Side-chain swaps in a nanobody against a bacterial PilZ domain protein

The target was a bacterial PilZ domain-containing protein, possibly one domain of a longer chain. The site was a largely hydrophobic helical surface, with acidic residues at its margins and loops on either side. The binder was a 114-residue nanobody, numbered sequentially along the chain, as is the target.

Target sequence: MQVPSFIHHPTEVPVKMVVSENQFPLPCINEKSSTGVYIHTETRYIVNTCVEVEINVQTPAFFAKGYVCCSEPLKDGIGFETGVVFDCPDTAFAVRMIEQVCYIEQYRQQVSLTEGRELSIDLAAAEWITQHAANFPELNTI

Starting nanobody: QVQLVESGGGLVQAEGSLRLSCLVSGDIGLILAWGWYRQAPGKQREFVARILIGVLKQYADSVRGRFTISKDNSKKTLYLQMGSLQPEDTAVYYCRLLASGFYWGQGTQVTVSS

Predicted starting complex, target first:
């Protein structure tokens, strides 16, 4: 069984993946902490391919380098679920945080649409964290 | 270009208080994590306190109950209120931010005398 801590990138938040020219190992050497993200892609990626992920939920955009651990057809047959692993402790932490921001922004938009409440990003984060507190106590690195 | 400038360090007697500030300048975007770290002579830099996603505060066990972290988004400033200071708190204190990447300040010296 693979890593249960993988985060599912929200499909409505734009993400780009580009194969990295650099095929060397990731720049950080720490085997104790990693973060994985599942991203829906149109093409299948080869396992161990080095990639750079760009997430545009904020300006300037967030970038992180990782490697593909799996890329399997989605059950409904359209596209692939591609897993990317980030091994550097700083990078792994940053990816977990930016993915939480993606979910918080999605939450903020949903609350605006369904309840008519216009939350600041800080208030949306507070509500989100209250509802998902268990996710944050597990960030014990750095 | 992003810059972090700490201030508020100095010499203080044991049981005293200090307030550190970290001013952020430049176009950094959304700040995902705000943090304070410290490094005592001959030791590795260690975590002190942080704010995650603007609201979740976490503290090292050694400072819990004595230190309070806070921020002011409009001033782009991070604070550390340090109370009940002990000689063991003597260190260079560093501001650290996560946004589009990680950024470190240059540090401010805190010295606690008995």
């Amino acid at each position: 069984m693979q890593v249960p801590s993988f985060i599912h990138h929200p499909t409505e938040v734009p993400v780009k993946m580009v194969v990295s020219e650099n095929q060397f190992p990731l720049p950080c050497i720490n085997e104790k902490s990693s973060t994985g993200v599942y991203i829906h892609t149109e093409t299948r990626y080869i396992v161990n391919t080095c990639v750079e992920v760009e997430i545009n939920v904020q300006t300037p955009a967030f970038f992180a380098k990782g490697y593909v651990c799996c890329s399997e057809p989605l059950k409904d047959g359209i596209g692939f679920e591609t897993g990317v692993v980030f091994d550097c402790p700083d990078t792994a932490f940053a990816v977990r945080m930016i993915e939480q921001v993606c979910y918080i922004e999605q939450y903020r938009q949903q609350v605006s649409l369904t309840e008519g409440r216009e939350l600041s990003i800080d208030l949306a984060a507070a509500e989100w964290i209250t509802q998902h507190a268990a996710n944050f106590p597990e960030l014990n690195t750095i | 270009q992003v810059q972090l400038v700490e201030s508020g360090g100095g010499l203080v007697q044991a049981e005293g208080s200090l307030r550190l500030s970290c001013l952020v300048s430049g176009d950094i975007g959304l700040i995902l994590a705000w943090g304070w770290y410290r490094q005592a002579p001959g030791k590795q830099r260690e975590f002190v306190a942080r704010i995650l996603i603007g609201v979740l505060k976490q503290y090292a066990d050694s400072v819990r109950g004595r230190f309070t972290i806070s921020k002011d988004n409009s001033k782009k400033t991070l604070y550390l209120q340090m109370g009940s200071l002990q000689p063991e708190d003597t260190a260079v204190y560093y501001c650290r931010l996560l946004a589009s990447g990680f950024y470190w300040g240059q540090g401010t010296q805190v010295t606690v005398s008995s």

In the starting complex, all three of the nanobody's CDR loops met a patch formed by target Phe93, Ala94, Met97, Ile98 and Val101, and CDR2 extended toward target Ile129, Phe136 and Leu139. Binder Arg96 and Lys71 made salt bridges with target Asp90 and Asp122, respectively. All structures and binding changes here were computed, and none was measured in the lab. Each trial introduced one or two swaps into the best nanobody so far, called the reference, and was compared with it.

Trial 1. For the Phe102Leu variant, the predicted verdict was an impaired binder. In CDR3, the phenylalanine had rested against target Asp90 and Phe93, whereas leucine reached only Asp90. Binder Lys71 and Asn73 also lost their polar links to target Asp122. The smaller side chain may have covered this end of the helix less well, and the starting design remained the reference.

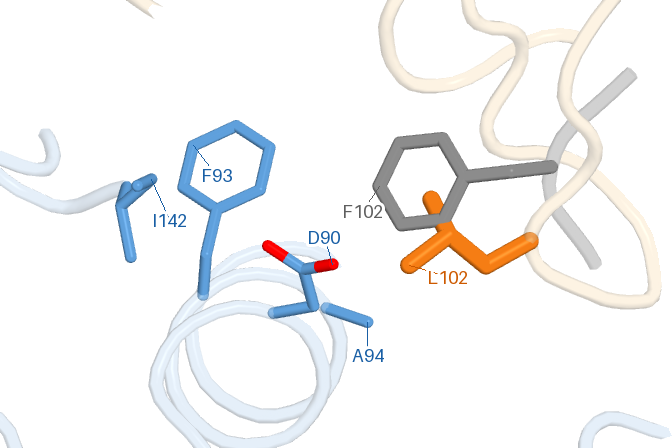
Phe102Leu near target Asp90, Phe93 and Ala94, with the old side chain in gray, the new one in orange and target residues in blue. Dashes in these pictures mark polar contacts in a single prediction; the description keeps to bonds found in a majority of the models.

Trial 2. Due to Arg50Tyr, the modelled interaction was severely undermined. This CDR2 arginine had lain against target Phe93 and hydrogen-bonded to the backbone of target Leu139 and Thr141. The variant could not be placed reliably on the target, so its contacts are unknown. A rigid ring may not fit where a flexible chain could bend aside.

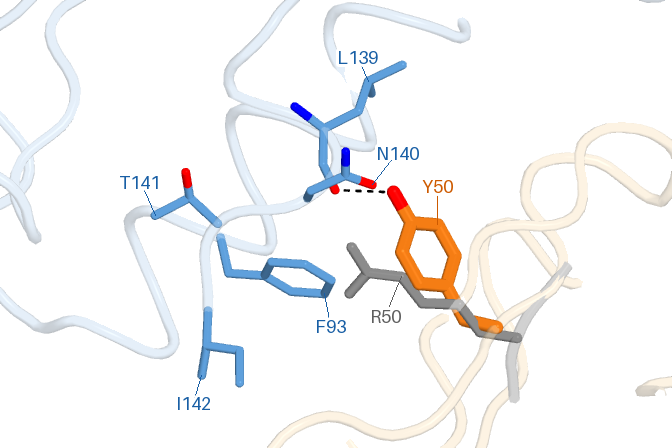
Arg50Tyr with target Phe93, Leu139 and Thr141.

Trial 3. With Leu56Phe and Leu98Gln in place, predicted binding was weaker than for the reference. Leu56 in CDR2 had touched target Phe136, and Leu98 in CDR3 had covered target Phe93, Ala94 and Met97. Again, no trustworthy arrangement emerged. Burying a polar amide on that greasy patch could be costly, but the effects of the two swaps could not be separated.

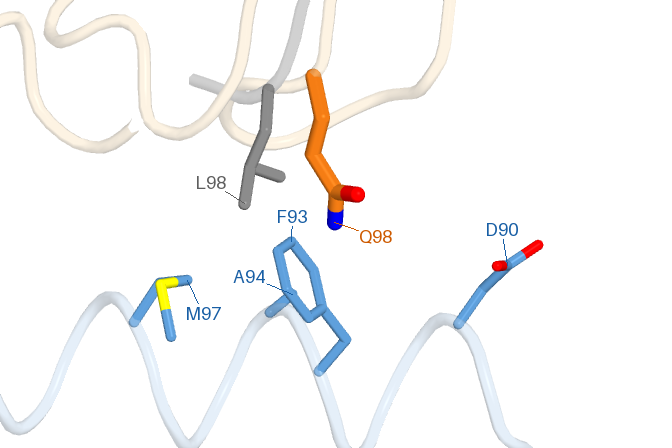
Leu98Gln with target Phe93, Ala94 and Met97.

Trial 4. The Leu30Phe variant came out as an equivalent binder in the prediction. The CDR1 leucine had contacted target Gln58 and Val101, and the ring kept only Gln58. That contact with Val101 therefore seemed dispensable, but the swap offered no gain and was not kept.

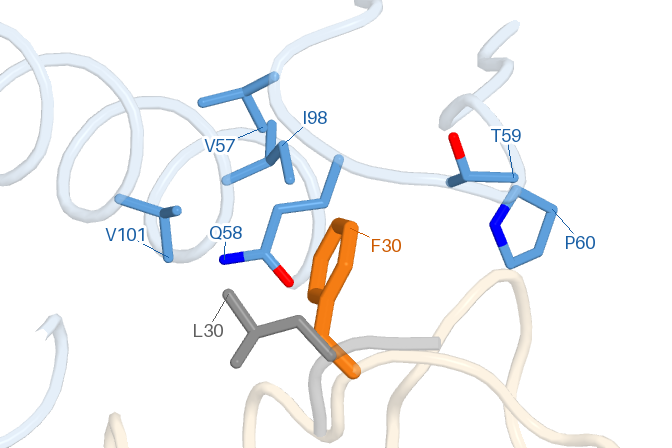
Leu30Phe with target Gln58, Ile98 and Val101.

Trial 5. Leu52Tyr undermined the computed interaction. From CDR2, leucine had nestled among target Phe93, Met97 and Leu139; tyrosine held the first two but lost Leu139. A long ring with a polar tip was probably a poor match for this hydrophobic recess.

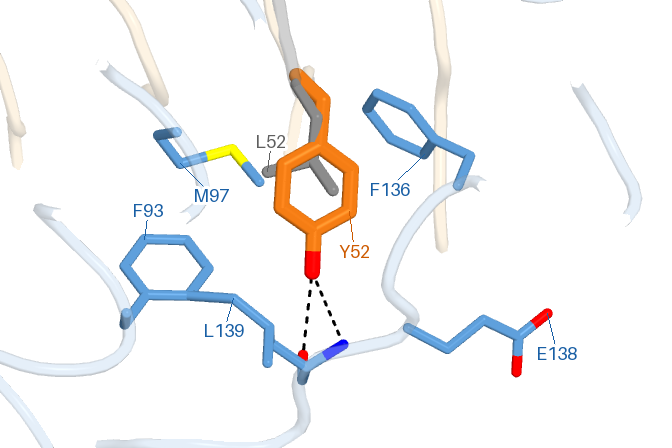
Leu52Tyr with target Phe93, Met97 and Leu139.

Trial 6. With Ile53Leu in place, binding was predicted to be stronger. This CDR2 position kept target Met97 and Ile129, gave up Ile104, and picked up Gln100 and Phe136. The two side chains have the same size, so the gain likely came from shape: leucine branches farther from the backbone and could reach different walls of the pocket. This variant became the reference.

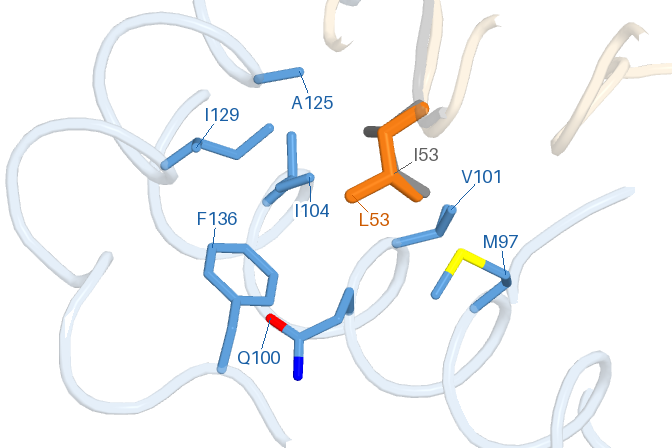
Ile53Leu with target Met97, Gln100, Ile104, Ile129 and Phe136.

Trial 7. For Gly54Phe, the computed verdict was an improved binder. The CDR2 glycine had only grazed target Asp122, while the new ring lay against target Val101, Ile121, Asp122 and Ala125. It apparently filled a vacant, mostly nonpolar hollow between helices, although binder Leu30 lost its contact with target Val101. Phe54 joined Leu53 in the reference.

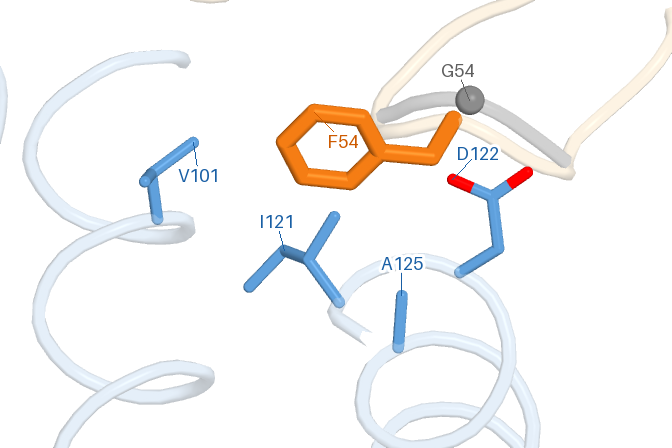
Gly54Phe with target Val101, Ile121, Asp122 and Ala125.

Trial 8. Due to Phe54Trp, the predicted interaction was badly undermined. Tryptophan kept target Val101 but left Ile121, Asp122 and Ala125, touching target Gln58 instead. The nanobody shifted, and its Leu53 came away from target Gln100 and Ile129. The hollow seemed to have room for a phenyl ring but not for the larger indole.

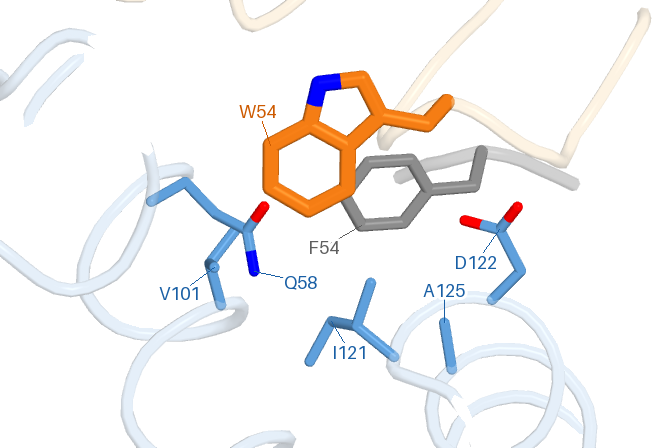
Phe54Trp with target Gln58, Val101, Ile121, Asp122 and Ala125.

Trial 9. With Ile28Trp and Leu30Val in CDR1, modelled binding was about the same as for the reference. Either residue at position 28 merely brushed target Pro60. Val30 stayed on target Gln58 and added Ile98 and Val101, but lacked the leucine's backbone hydrogen bond to Gln58. The salt bridge from binder Arg96 to target Asp90 also disappeared. Gains and losses may have cancelled, and neither swap was kept.

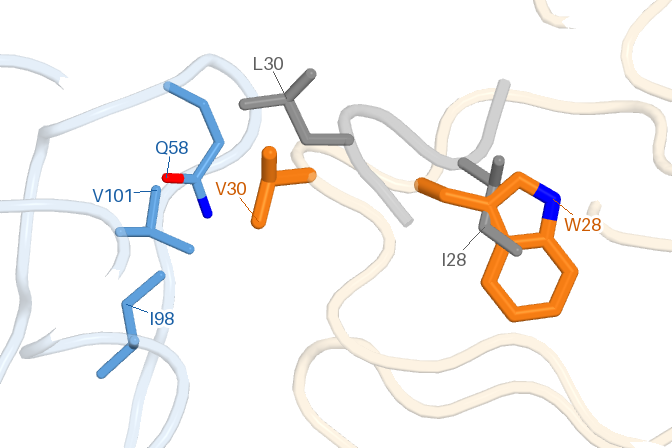
Leu30Val and Ile28Trp with target Gln58, Ile98 and Val101.

Trial 10. The Leu52Ile variant was predicted to be an impaired binder. In this reference, leucine touched target Phe93 and Met97, and isoleucine did the same. Elsewhere, binder Leu30 lost its backbone hydrogen bond to target Gln58, while binder Ala33 and Arg50 gained contact with target Phe93. These changes did not clearly explain the decline.

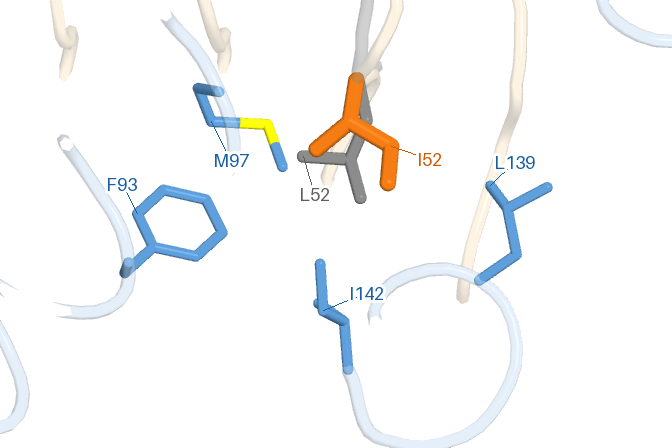
Leu52Ile with target Phe93, Met97 and Leu139.

Trial 11. Arg50Gly left the computed interaction essentially undisturbed. By now the arginine only skimmed target Phe93, and glycine scarcely reached target Leu139. With the long side chain gone, the nanobody's framework engaged the target's tail: Tyr37 hydrogen-bonded to the backbone of target Leu139, and Phe47 met target Leu139 and Asn140. Binder Phe102 lost target Phe93, perhaps offsetting this, and the reference kept Arg50.

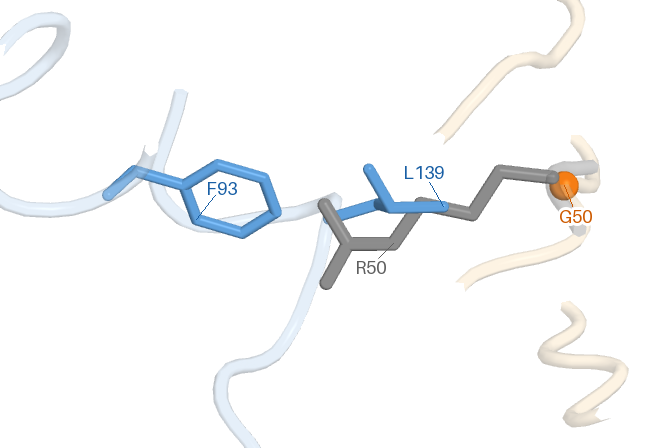
Arg50Gly with target Phe93 and Leu139.

Trial 12. With Leu52Val and Leu56Phe in place, predicted binding was far weaker. Val52 touched target Leu139 instead of Phe93 and Met97. Leu56 had sat among target Ile129, Phe136 and Leu139, but Phe56 made only glancing contact with Ile129. The nanobody moved, with its Leu53 losing target Gln100 and its Phe54 losing target Asp122. Both trials containing Leu56Phe had fared poorly, which cast suspicion on it, though neither tested it alone.

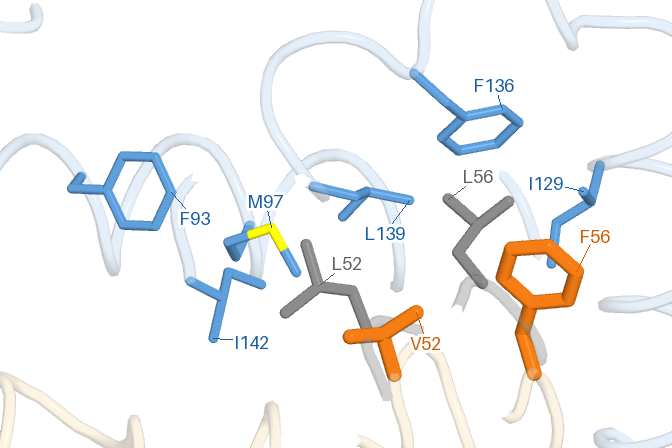
Leu52Val and Leu56Phe with target Phe93, Met97, Ile129, Phe136 and Leu139.

Trial 13. For Leu53Phe, the modelled verdict was a greatly impaired binder. The ring touched the same target residues as leucine, namely Met97, Gln100, Ile129 and Phe136, but the nanobody was displaced. Its Phe54 left target Ala125, its Lys71 lost the salt bridge to target Asp122, and its Leu30 lost the backbone hydrogen bond to target Gln58. The extra bulk probably levered neighbouring residues out of position.

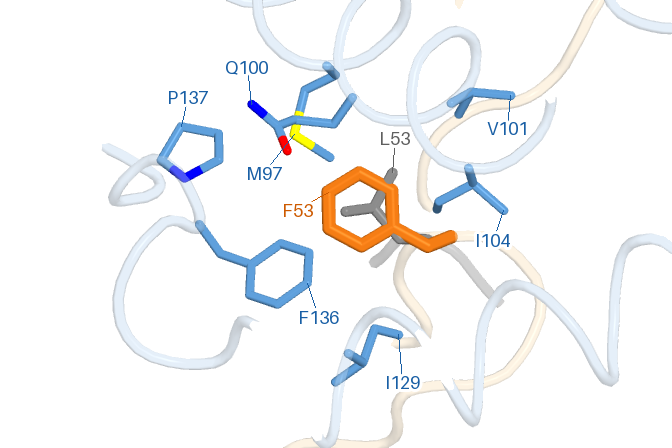
Leu53Phe with target Met97, Gln100, Ile129 and Phe136.

Trial 14. After Leu56Ile, the predicted interaction was undisturbed. Isoleucine retained target Ile129 and Phe136 and let go of Leu139, while binder Ala33 gained target Phe93. This position seemed less particular about branching than position 53 had been, and Leu56 stayed.

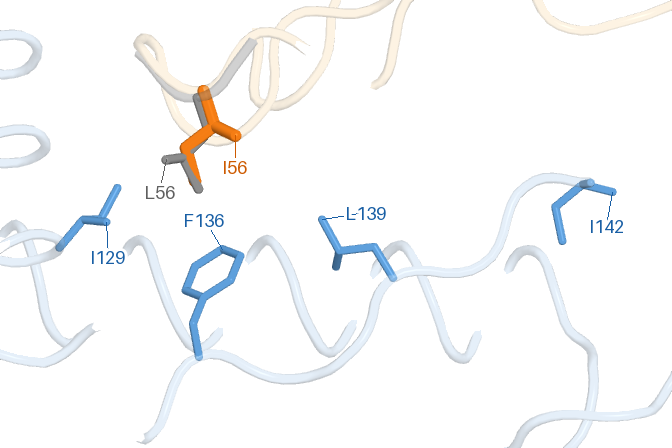
Leu56Ile with target Ile129, Phe136 and Leu139.

Trial 15. With Asp27His and Gly29Gln in CDR1, computed binding roughly matched that of the reference. Position 27 remained at the fringe of target Pro60. Glycine had hardly met the target's loop, whereas Gln29 lay against target Gln58 and Thr59 and hydrogen-bonded to the Thr59 backbone. A hydrogen bond at an exposed rim may only replace one to water, which could explain the lack of benefit. The pair was not kept.

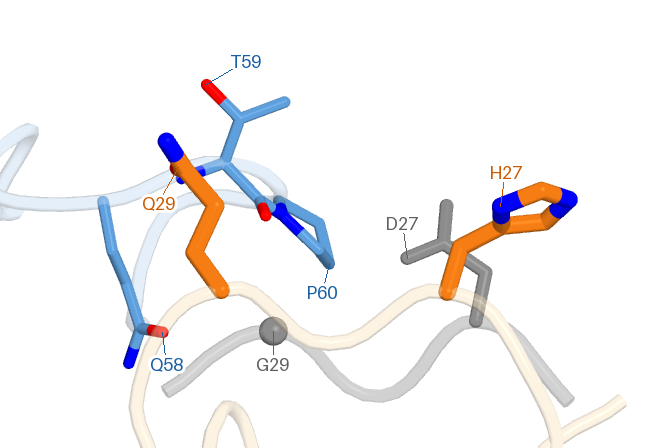
Gly29Gln and Asp27His with target Gln58, Thr59 and Pro60.

Trial 16. The variant combining Arg50Gly and Leu52Ile was predicted to be an improved binder. Gly50 made almost no contact itself, and position 52 exchanged target Phe93 for Leu139 while keeping Met97. Binder Tyr37 hydrogen-bonded to the backbone of target Leu139 and leaned on target Ile142. On this same reference, Arg50Gly alone had been neutral and Leu52Ile alone harmful, so the gain belonged to the combination. Removing the arginine plausibly let the target's tail settle where isoleucine could support it. Both swaps entered the reference.

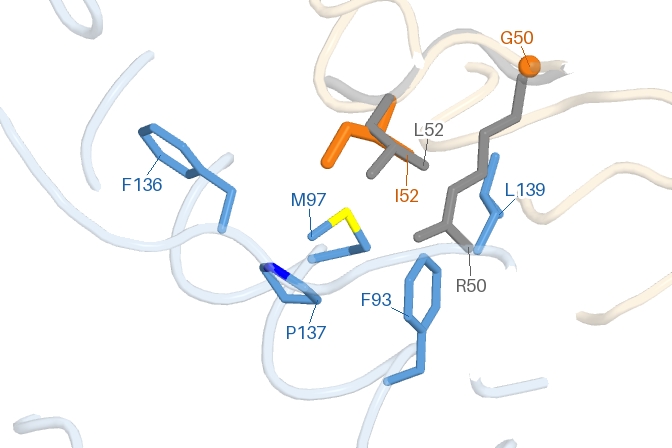
Leu52Ile and Arg50Gly with target Phe93, Met97 and Leu139.

Trial 17. Due to Ile52Phe, the modelled interaction was undermined. The ring added target Phe93 to Met97 and Leu139, but the surrounding contacts suffered. Binder Tyr37 and Phe47 lost their hold on target Leu139, and the nanobody's own Gln58 lost its hydrogen bond to the backbone of target Pro137. As with tyrosine earlier, an aromatic side chain here seemed to crowd the target's tail.

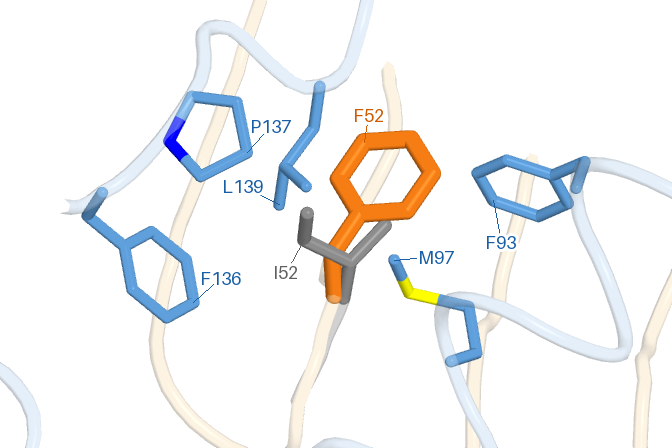
Ile52Phe with target Phe93, Met97, Pro137 and Leu139.

Trial 18. With Gly29Ser in place, predicted binding was about the same. Where glycine had made little contact, serine rested on target Thr59 and hydrogen-bonded to its backbone through both main chain and side chain. Binder Ala99 also gained a backbone hydrogen bond to target Gln58. Once more, extra polar contacts along this loop brought no clear advantage, and Gly29 stayed.

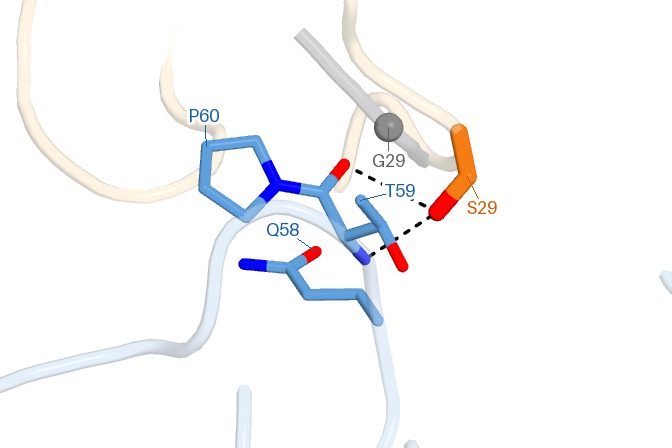
Gly29Ser with target Gln58, Thr59 and Pro60.

The best design overall was that of trial 16, carrying Arg50Gly, Leu52Ile, Ile53Leu and Gly54Phe, all in CDR2. It was predicted to bind far better than the starting nanobody, with a confidently modelled interface.

Final nanobody: QVQLVESGGGLVQAEGSLRLSCLVSGDIGLILAWGWYRQAPGKQREFVAGIILFVLKQYADSVRGRFTISKDNSKKTLYLQMGSLQPEDTAVYYCRLLASGFYWGQGTQVTVSS

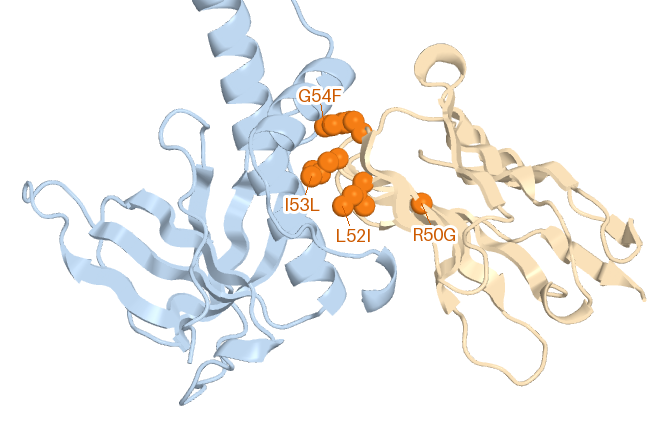
The whole final complex, with the target in pale blue, the binder in pale orange and the side chains that differ from the start as orange spheres.

What the predictions favored against this target was a hydrophobic CDR2 of closely matched size and shape. Binder position 53 did best with leucine, among target Met97, Gln100, Ile129 and Phe136. Position 54 did best with phenylalanine, against target Val101, Ile121, Asp122 and Ala125. Isoleucine at 52 was favored only alongside glycine at 50, with binder Tyr37, Phe47 and Gln58 holding the target's tail. At 56, either leucine or isoleucine served.

Around this core, the best model kept binder Leu32, Ala33 and Leu98 on the helix running from target Phe93 to Val101, and phenylalanine was preferred to leucine at binder position 102. It also kept binder Lys71 and Asn73 on target Asp122 and binder Arg96 on target Asp90, though these polar residues were never swapped.

The predictions argued mainly against excess bulk: tyrosine at 50, tyrosine or phenylalanine at 52, phenylalanine at 53 and tryptophan at 54. Phenylalanine at 56, valine at 52 and glutamine at 98 were suspect, but appeared only in paired swaps. Binder positions 27 to 30 tolerated change without rewarding it, and added contacts there mattered less than side chains that fitted the central pockets without displacing their neighbours.